The target is a HAD family hydrolase from the Bacteroidota/Chlorobiota group.

Target sequence: MIEFEVPGLRKFQLKNLVLDYNGTIAFDGELIPGVEKLLSELSKQLKIYIVTADTFNKVKDFQNLIEAEVHILPPEDQIKLKADFVEILGQDSTVVIGNGANDSKMLKVSALGIAVIGKEGASSKTLQNADIVCNSIEDALNLLLNPKLIIATLRQ

Starting minibinder, 89 residues: NEVLDEFRSKAESIDDDADAIKDLYLDFLNAYSDFIQALEDDEDDDDDEDAPPEKKEANGDFRQLVSEIAKKFRKFKRRQKKKKKKKKQ

The predicted pose of the binder on its target:
Amino acid sequence: MIEFEVPGLRKFQLKNLVLDYNGTIAFDGELIPGVEKLLSELSKQLKIYIVTADTFNKVKDFQNLIEAEVHILPPEDQIKLKADFVEILGQDSTVVIGNGANDSKMLKVSALGIAVIGKEGASSKTLQNADIVCNSIEDALNLLLNPKLIIATLRQ
Amino acid sequence: NEVLDEFRSKAESIDDDADAIKDLYLDFLNAYSDFIQALEDDEDDDDDEDAPPEKKEANGDFRQLVSEIAKKFRKFKRRQKKKKKKKKQ
């Protein structure tokens, strides 16, 4: 669990990390360099979930390198299905990182929503729903490993 | 199919336990992911544009069951909110 308090906002008790795969932790089907190490460190404190509608074969090939649960979702209503996943998982204890339009509600319902622009860009709807916007997935994951940065960004 | 009927039966028997609802939902997603992956592995060399009937049916049944589990969870959360309000008052 990652625990911290943001003055003027709330106390965070984060237990779960939910990630989209393509456009967030992967580019062109390949895991972005450095992400594996950061996720390995975060798995000591957070339960990691990867949700995808996309090519499962590449995600499964690296699953042994990262302690994470991978879930394939049906191709229709991804926006709703991702949000339902976060709500059922425990929205008040879940941090979400995403970039695509189908992540927009998932970020909104989470305790902490982080949008990543990256090489593929990010949906404007997802940026609007995020609590924090990062230029890269590495920066987003490092925020979770160093919560003082989150406090500095979100304090009111 | 047999897996979906088992999950429906378990979902109908669970009330007032958010952790049991979560665990059932995650177990269901794992079973669904394994099922869909097995079908896709068997059909990698198939250029058919139409999904097989069993895959299409599973996708529809999956969404229906996910919706049912989500509804139970939202009802549970609403009851827990009401309990917290009464204790504070």
């Amino acid at each position: 669990m990652i625990e911290f308090e943001v003055p003027g906002l709330r106390k965070f008790q984060l237990k779960n990390l939910v990630l989209d795969y393509n456009g967030t932790i992967a580019f062109d089907g390949e895991l972005i360099p450095g992400v594996e190490k950061l996720l390995s460190e975060l798995s000591k404190q957070l339960k990691i979930y990867i949700v995808t509608a996309d090519t499962f074969n590449k995600v499964k090939d690296f699953q042994n390198l990262i302690e994470a649960e991978v879930h394939i979702l049906p191709p229709e209503d991804q926006i709703k299905l991702k949000a339902d996943f976060v709500e059922i998982l425990g929205q008040d204890s879940t941090v979400v990182i995403g970039n695509g339009a189908n992540d927009s509600k998932m970020l909104k319902v989470s305790a902490l929503g982080i949008a990543v622009i990256g090489k593929e860009g990010a949906s404007s709807k997802t940026l609007q729903n995020a609590d924090i916007v990062c230029n890269s997935i590495e920066d987003a994951l490092n925020l979770l490993l160093n919560p003082k940065l989150i406090i500095a960004t979100l304090r009111q | 199919n047999e897996v979906l009927d088992e999950f429906r039966s378990k979902a109908e028997s669970i009330d007032d336990d958010a952790d049991a609802i979560k665990d059932l939902y995650l177990d269901f997603l794992n079973a669904y992911s394994d099922f869909i992956q097995a079908l896709e592995d068997d059909e990698d060399d198939d250029d058919d544009e139409d999904a097989p009937p069993e895959k299409k049916e599973a996708n529809g049944d999956f969404r229906q069951l996910v919706s049912e589990i989500a509804k139970k969870f939202r009802k549970f959360k609403r009851r827990q909110k009401k309990k917290k309000k009464k204790k504070k008052q």

All structures and binding outcomes here are computed predictions rather than measurements.

## Y25K and I69F

For the binder carrying Y25K and I69F, predicted association is disfavored relative to the starting design. Y25, on binder helix 2, originally rests against target F85 and I88, while I69 on helix 3 only grazes target I88. The variant cannot be placed reliably. Putting a charge on that hydrophobic patch is a plausible cause, though either swap could contribute. The start remains the working design.

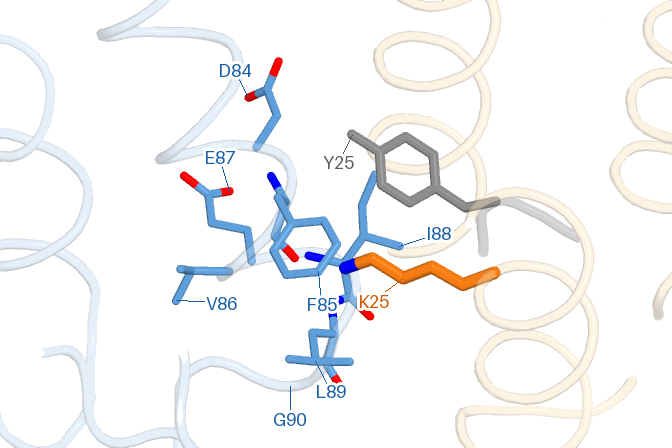
Y25K overlaid on the earlier pose, with the old side chain gray, the new one orange and target residues, including F85 and I88, blue. The close-ups each come from a single predicted structure, whose polar contacts are dashed; only those that persist from model to model count as bonds in the text.

## L26F

With L26F in place, predicted binding rises. On helix 2, the leucine touches target Y49 and F85, whereas phenylalanine reaches target H71, F85 and L89. The larger ring probably fills this partly aromatic surface better. Binder K22 also gains a hydrogen bond to the backbone of target L89. The swap is kept.

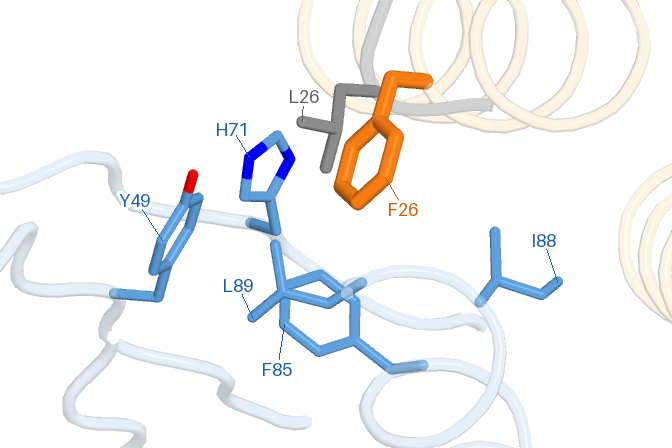
L26F beside target Y49, H71, F85 and L89.

## A70I

The A70I mutant is expected to preserve binding. Alanine on helix 3 touches target D84, and isoleucine extends to target E87 and I88. Neighboring contacts come and go, and the extra reach brings no clear benefit, so A70 stays.

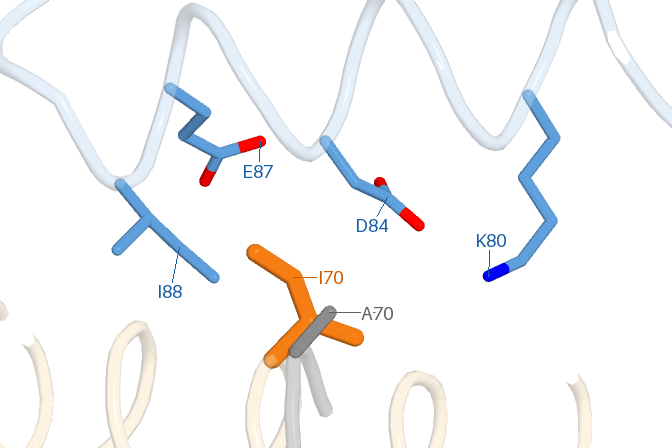
A70I near target D84, E87 and I88.

## D44E

For the D44E variant, computed binding comes out level with the working design. Neither acid makes lasting contact with the target from this binder loop, which likely explains the indifference. D44 stays.

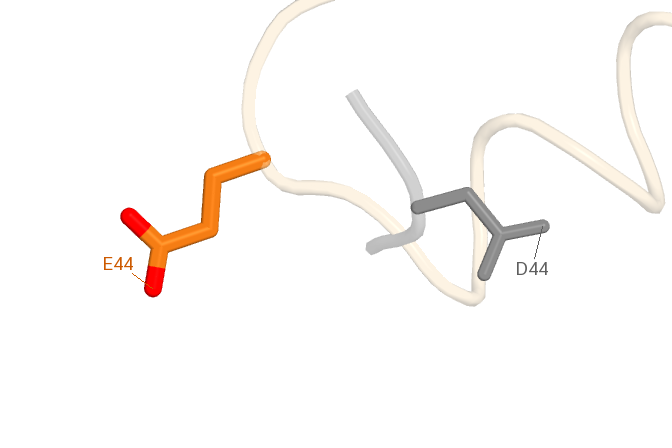
D44E with the old binder overlaid on the new pose and no target residue close enough to draw.

## F26L and F73H

Against the target, the variant with F26L and F73H is predicted to perform worse than the working design. Leucine keeps target F85 but gives up target H71 and L89, while histidine on helix 3 touches target I88 just as phenylalanine does. Undoing the earlier gain probably matters, although F73H may contribute. Both swaps are dropped.

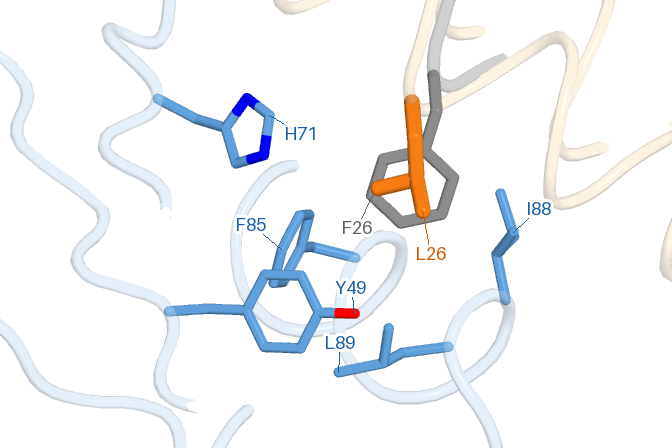
F26L beside target H71, F85 and L89.

## L29R

For the binder carrying L29R, modelled association is less favorable. Leucine on helix 2 nestles against target L73 and F85. Arginine instead hydrogen bonds to target H71 and the backbone of target I72, which apparently fails to repay the lost hydrophobic packing. L29 stays.

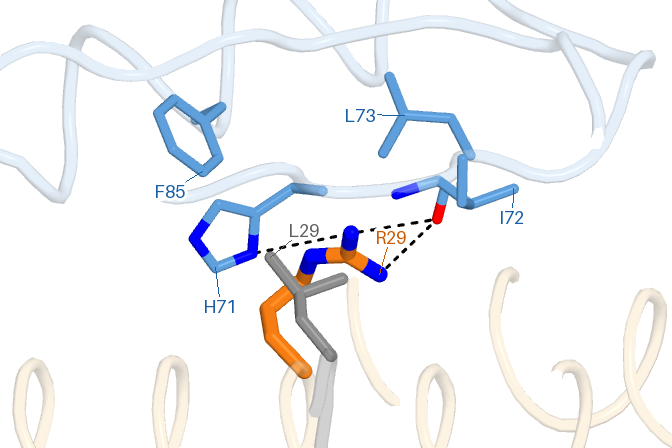
L29R among target H71, I72, L73 and F85.

## Y25R and A70L

With Y25R and A70L in place, predicted binding falls sharply. In the working design, Y25 lies against target F85 and I88 and hydrogen bonds to the former's backbone, while A70 touches target D84. No reliable bound arrangement emerges for the variant. Since binder position 70 tolerates isoleucine, losing the tyrosine is the likelier cause. Neither swap is kept.

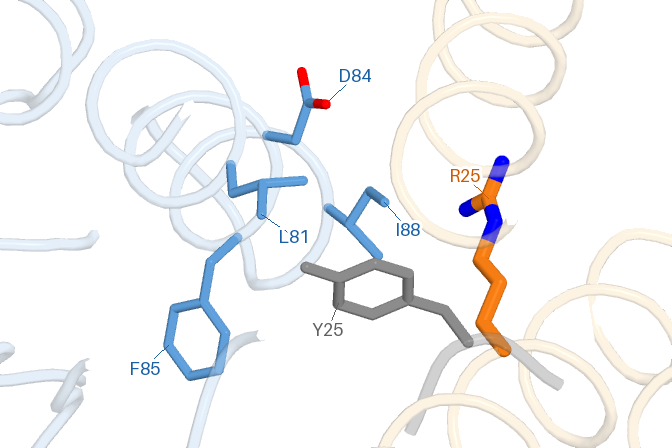
Y25R overlaid on the earlier pose, near target F85 and I88.

## K56E and R74K

The mutant with K56E and R74K shows enhanced predicted binding. Both sit on helix 3, where position 56 has no persistent target contact before or after. Lysine at 74 keeps arginine's salt bridges to target D84 and E87 and remains near the like charge of target K80. These contacts do not explain the gain. Both swaps carry forward.

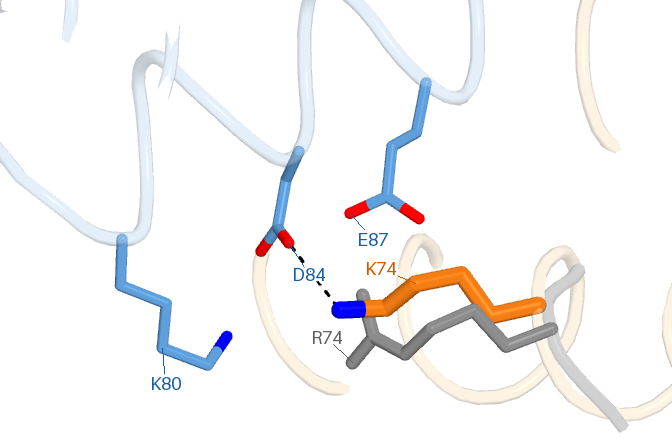
R74K near target K80, D84 and E87.

## E40A

For E40A, the computed result is a large loss of binding. Glutamate on helix 2 touches target T55 and N57 and hydrogen bonds to the backbone of target F56 and N57. Alanine merely brushes target T55, and its methyl group cannot make those bonds, which probably removes an anchor. E40 stays.

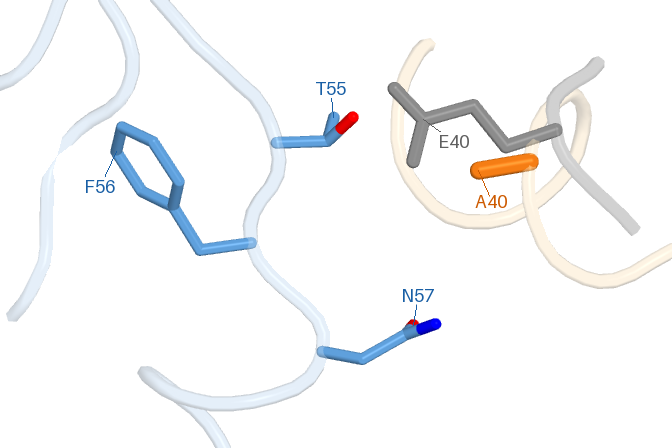
E40A beside target T55, F56 and N57.

## L29T and I36H

The variant with L29T and I36H is predicted to perform far worse against the target. Beforehand, L29 contacts target H71, L73 and F85, and I36, further along helix 2, skims target F56. Afterward, the binder has no dependable placement. Two more polar side chains may suit this face poorly, but their effects cannot be separated. Both are discarded.

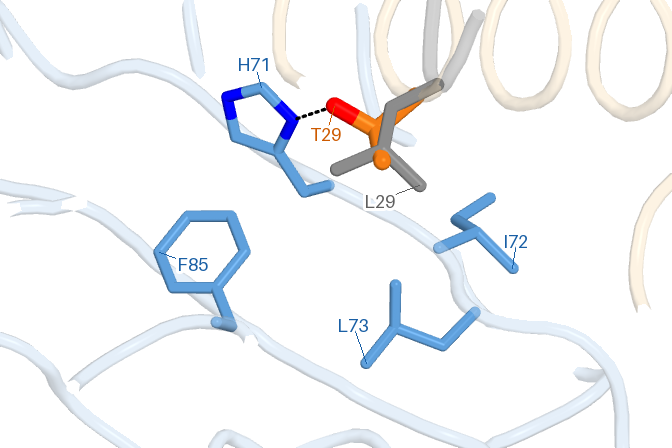
L29T among target H71, L73 and F85.

## Y32L

For the binder carrying Y32L, predicted association is strongly disfavored. The tyrosine on helix 2 spans target I72, L73 and P74, where a strand runs into a loop. With leucine, the binder's placement becomes uncertain, suggesting that hydrophobicity alone cannot replace the broad ring. Y32 stays.

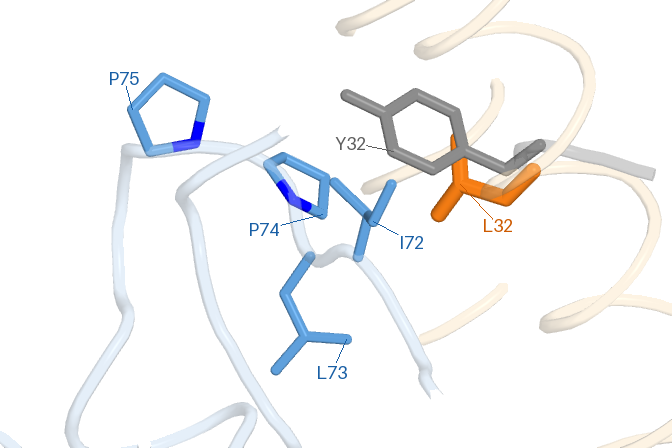
Y32L beside target I72, L73 and P74.

## Y32H

With Y32H in place, modelled binding drops steeply. Histidine makes only glancing contact with target I72 and P74 and loses target L73. Its smaller, more polar ring seems unable to cover the surface that tyrosine does, so the working design is unchanged.

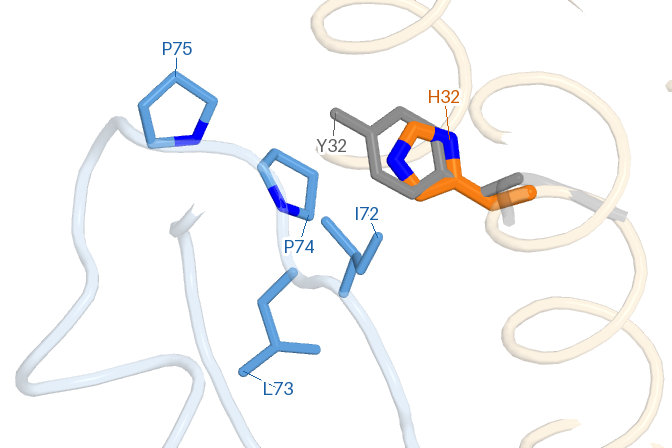
Y32H beside target I72, L73 and P74.

## L29T and K74Y

The mutant with L29T and K74Y has greatly diminished predicted binding. Threonine hydrogen bonds to target H71 but loses leucine's packing against target L73 and F85. Tyrosine still contacts target D84 and E87, with hydrogen bonds replacing salt bridges. Either the lost packing or the lost charge could be responsible, and neither swap is kept.

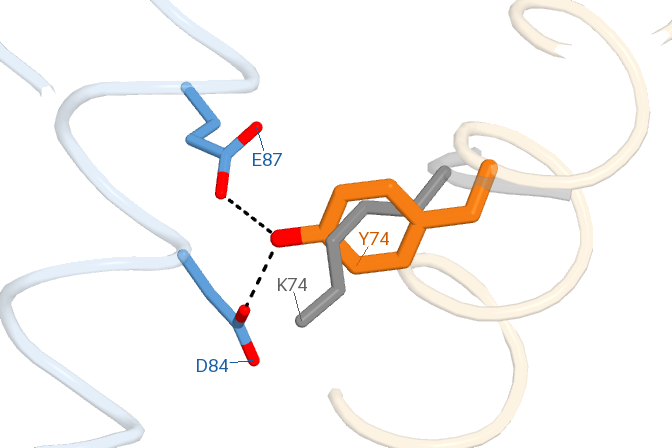
K74Y near target D84 and E87.

## I36L

For I36L, the computed result is a gain in binding over the working design. Isoleucine hardly reaches target F56, whereas leucine settles against target I72. The two are the same size, so the benefit probably comes from shape, perhaps helped by leucine's greater preference for helices. The swap carries forward.

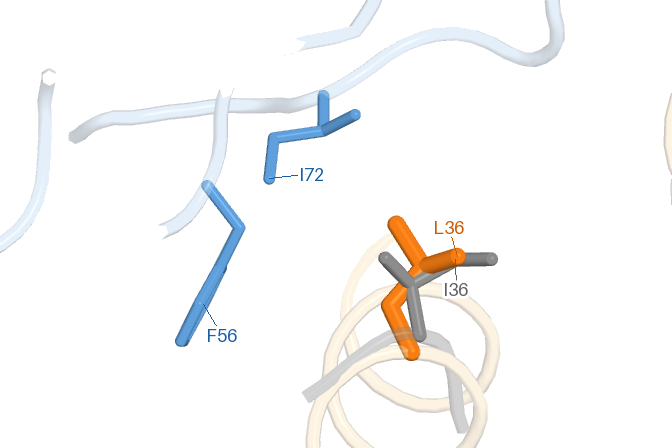
I36L near target F56 and I72.

## E54K and S67R

Against the target, the variant with E54K and S67R is predicted to outperform the working design. On helix 3, position 54 makes no lasting target contact either way. Serine at 67 only grazes target K80, while arginine forms a salt bridge with target D77 and leans on target L81. That makes S67R the likelier contributor, though it is not tested alone. Both swaps are kept.

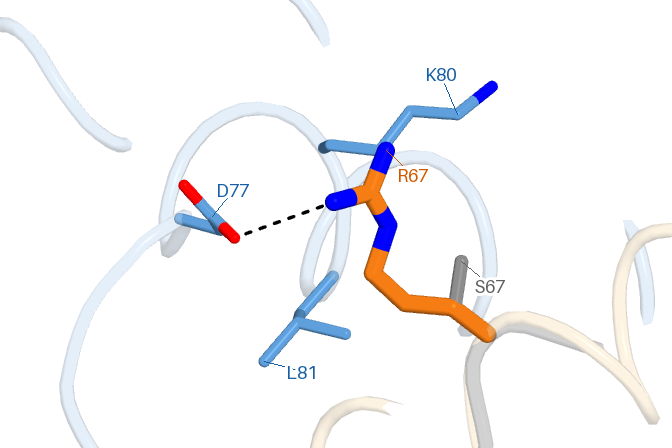
S67R near target D77, K80 and L81.

## V66W

For the binder carrying V66W, predicted association is far less favorable. Valine on helix 3 scarcely meets target L81, while tryptophan presses against target L73, P74 and L81. Meanwhile, binder L29 loses target L73 and binder R67 loses target L81, suggesting that the bulky ring crowds out useful neighbors. V66 stays.

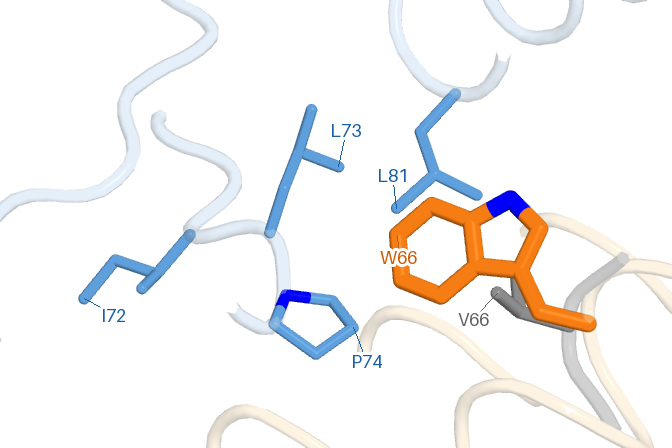
V66W among target L73, P74 and L81.

## What this target wants

The best design overall carries L26F, I36L, E54K, K56E, S67R and R74K. Its predicted binding is far better than the start's, and its interface is modelled with confidence.

Final sequence: NEVLDEFRSKAESIDDDADAIKDLYFDFLNAYSDFLQALEDDEDDDDDEDAPPKKEEANGDFRQLVREIAKKFKKFKRRQKKKKKKKKQ

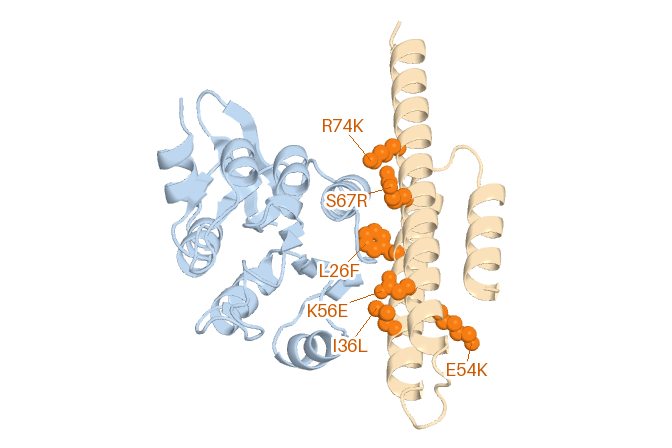
The final complex, with the target pale blue, the binder pale orange and side chains that differ from the start as orange spheres.

On binder helix 2, the predictions favor an aromatic and hydrophobic face. Y25, F26 and L29 gather around target F85, while Y32 and L36 cover the stretch from target I72 to P74. Glutamate is strongly preferred to alanine at binder position 40, although E40 is not among the final model's steady contacts.

On helix 3, they favor positive charges facing the target's acids: R63 with target E76 and D77, R67 with target D77, and K74 with target D84 and E87.

They argue against polar or charged replacements for binder L29, smaller side chains at Y32, tryptophan at V66 and, judging only from paired swaps, positive charge at Y25. New contacts appear most useful when they leave the existing packing intact.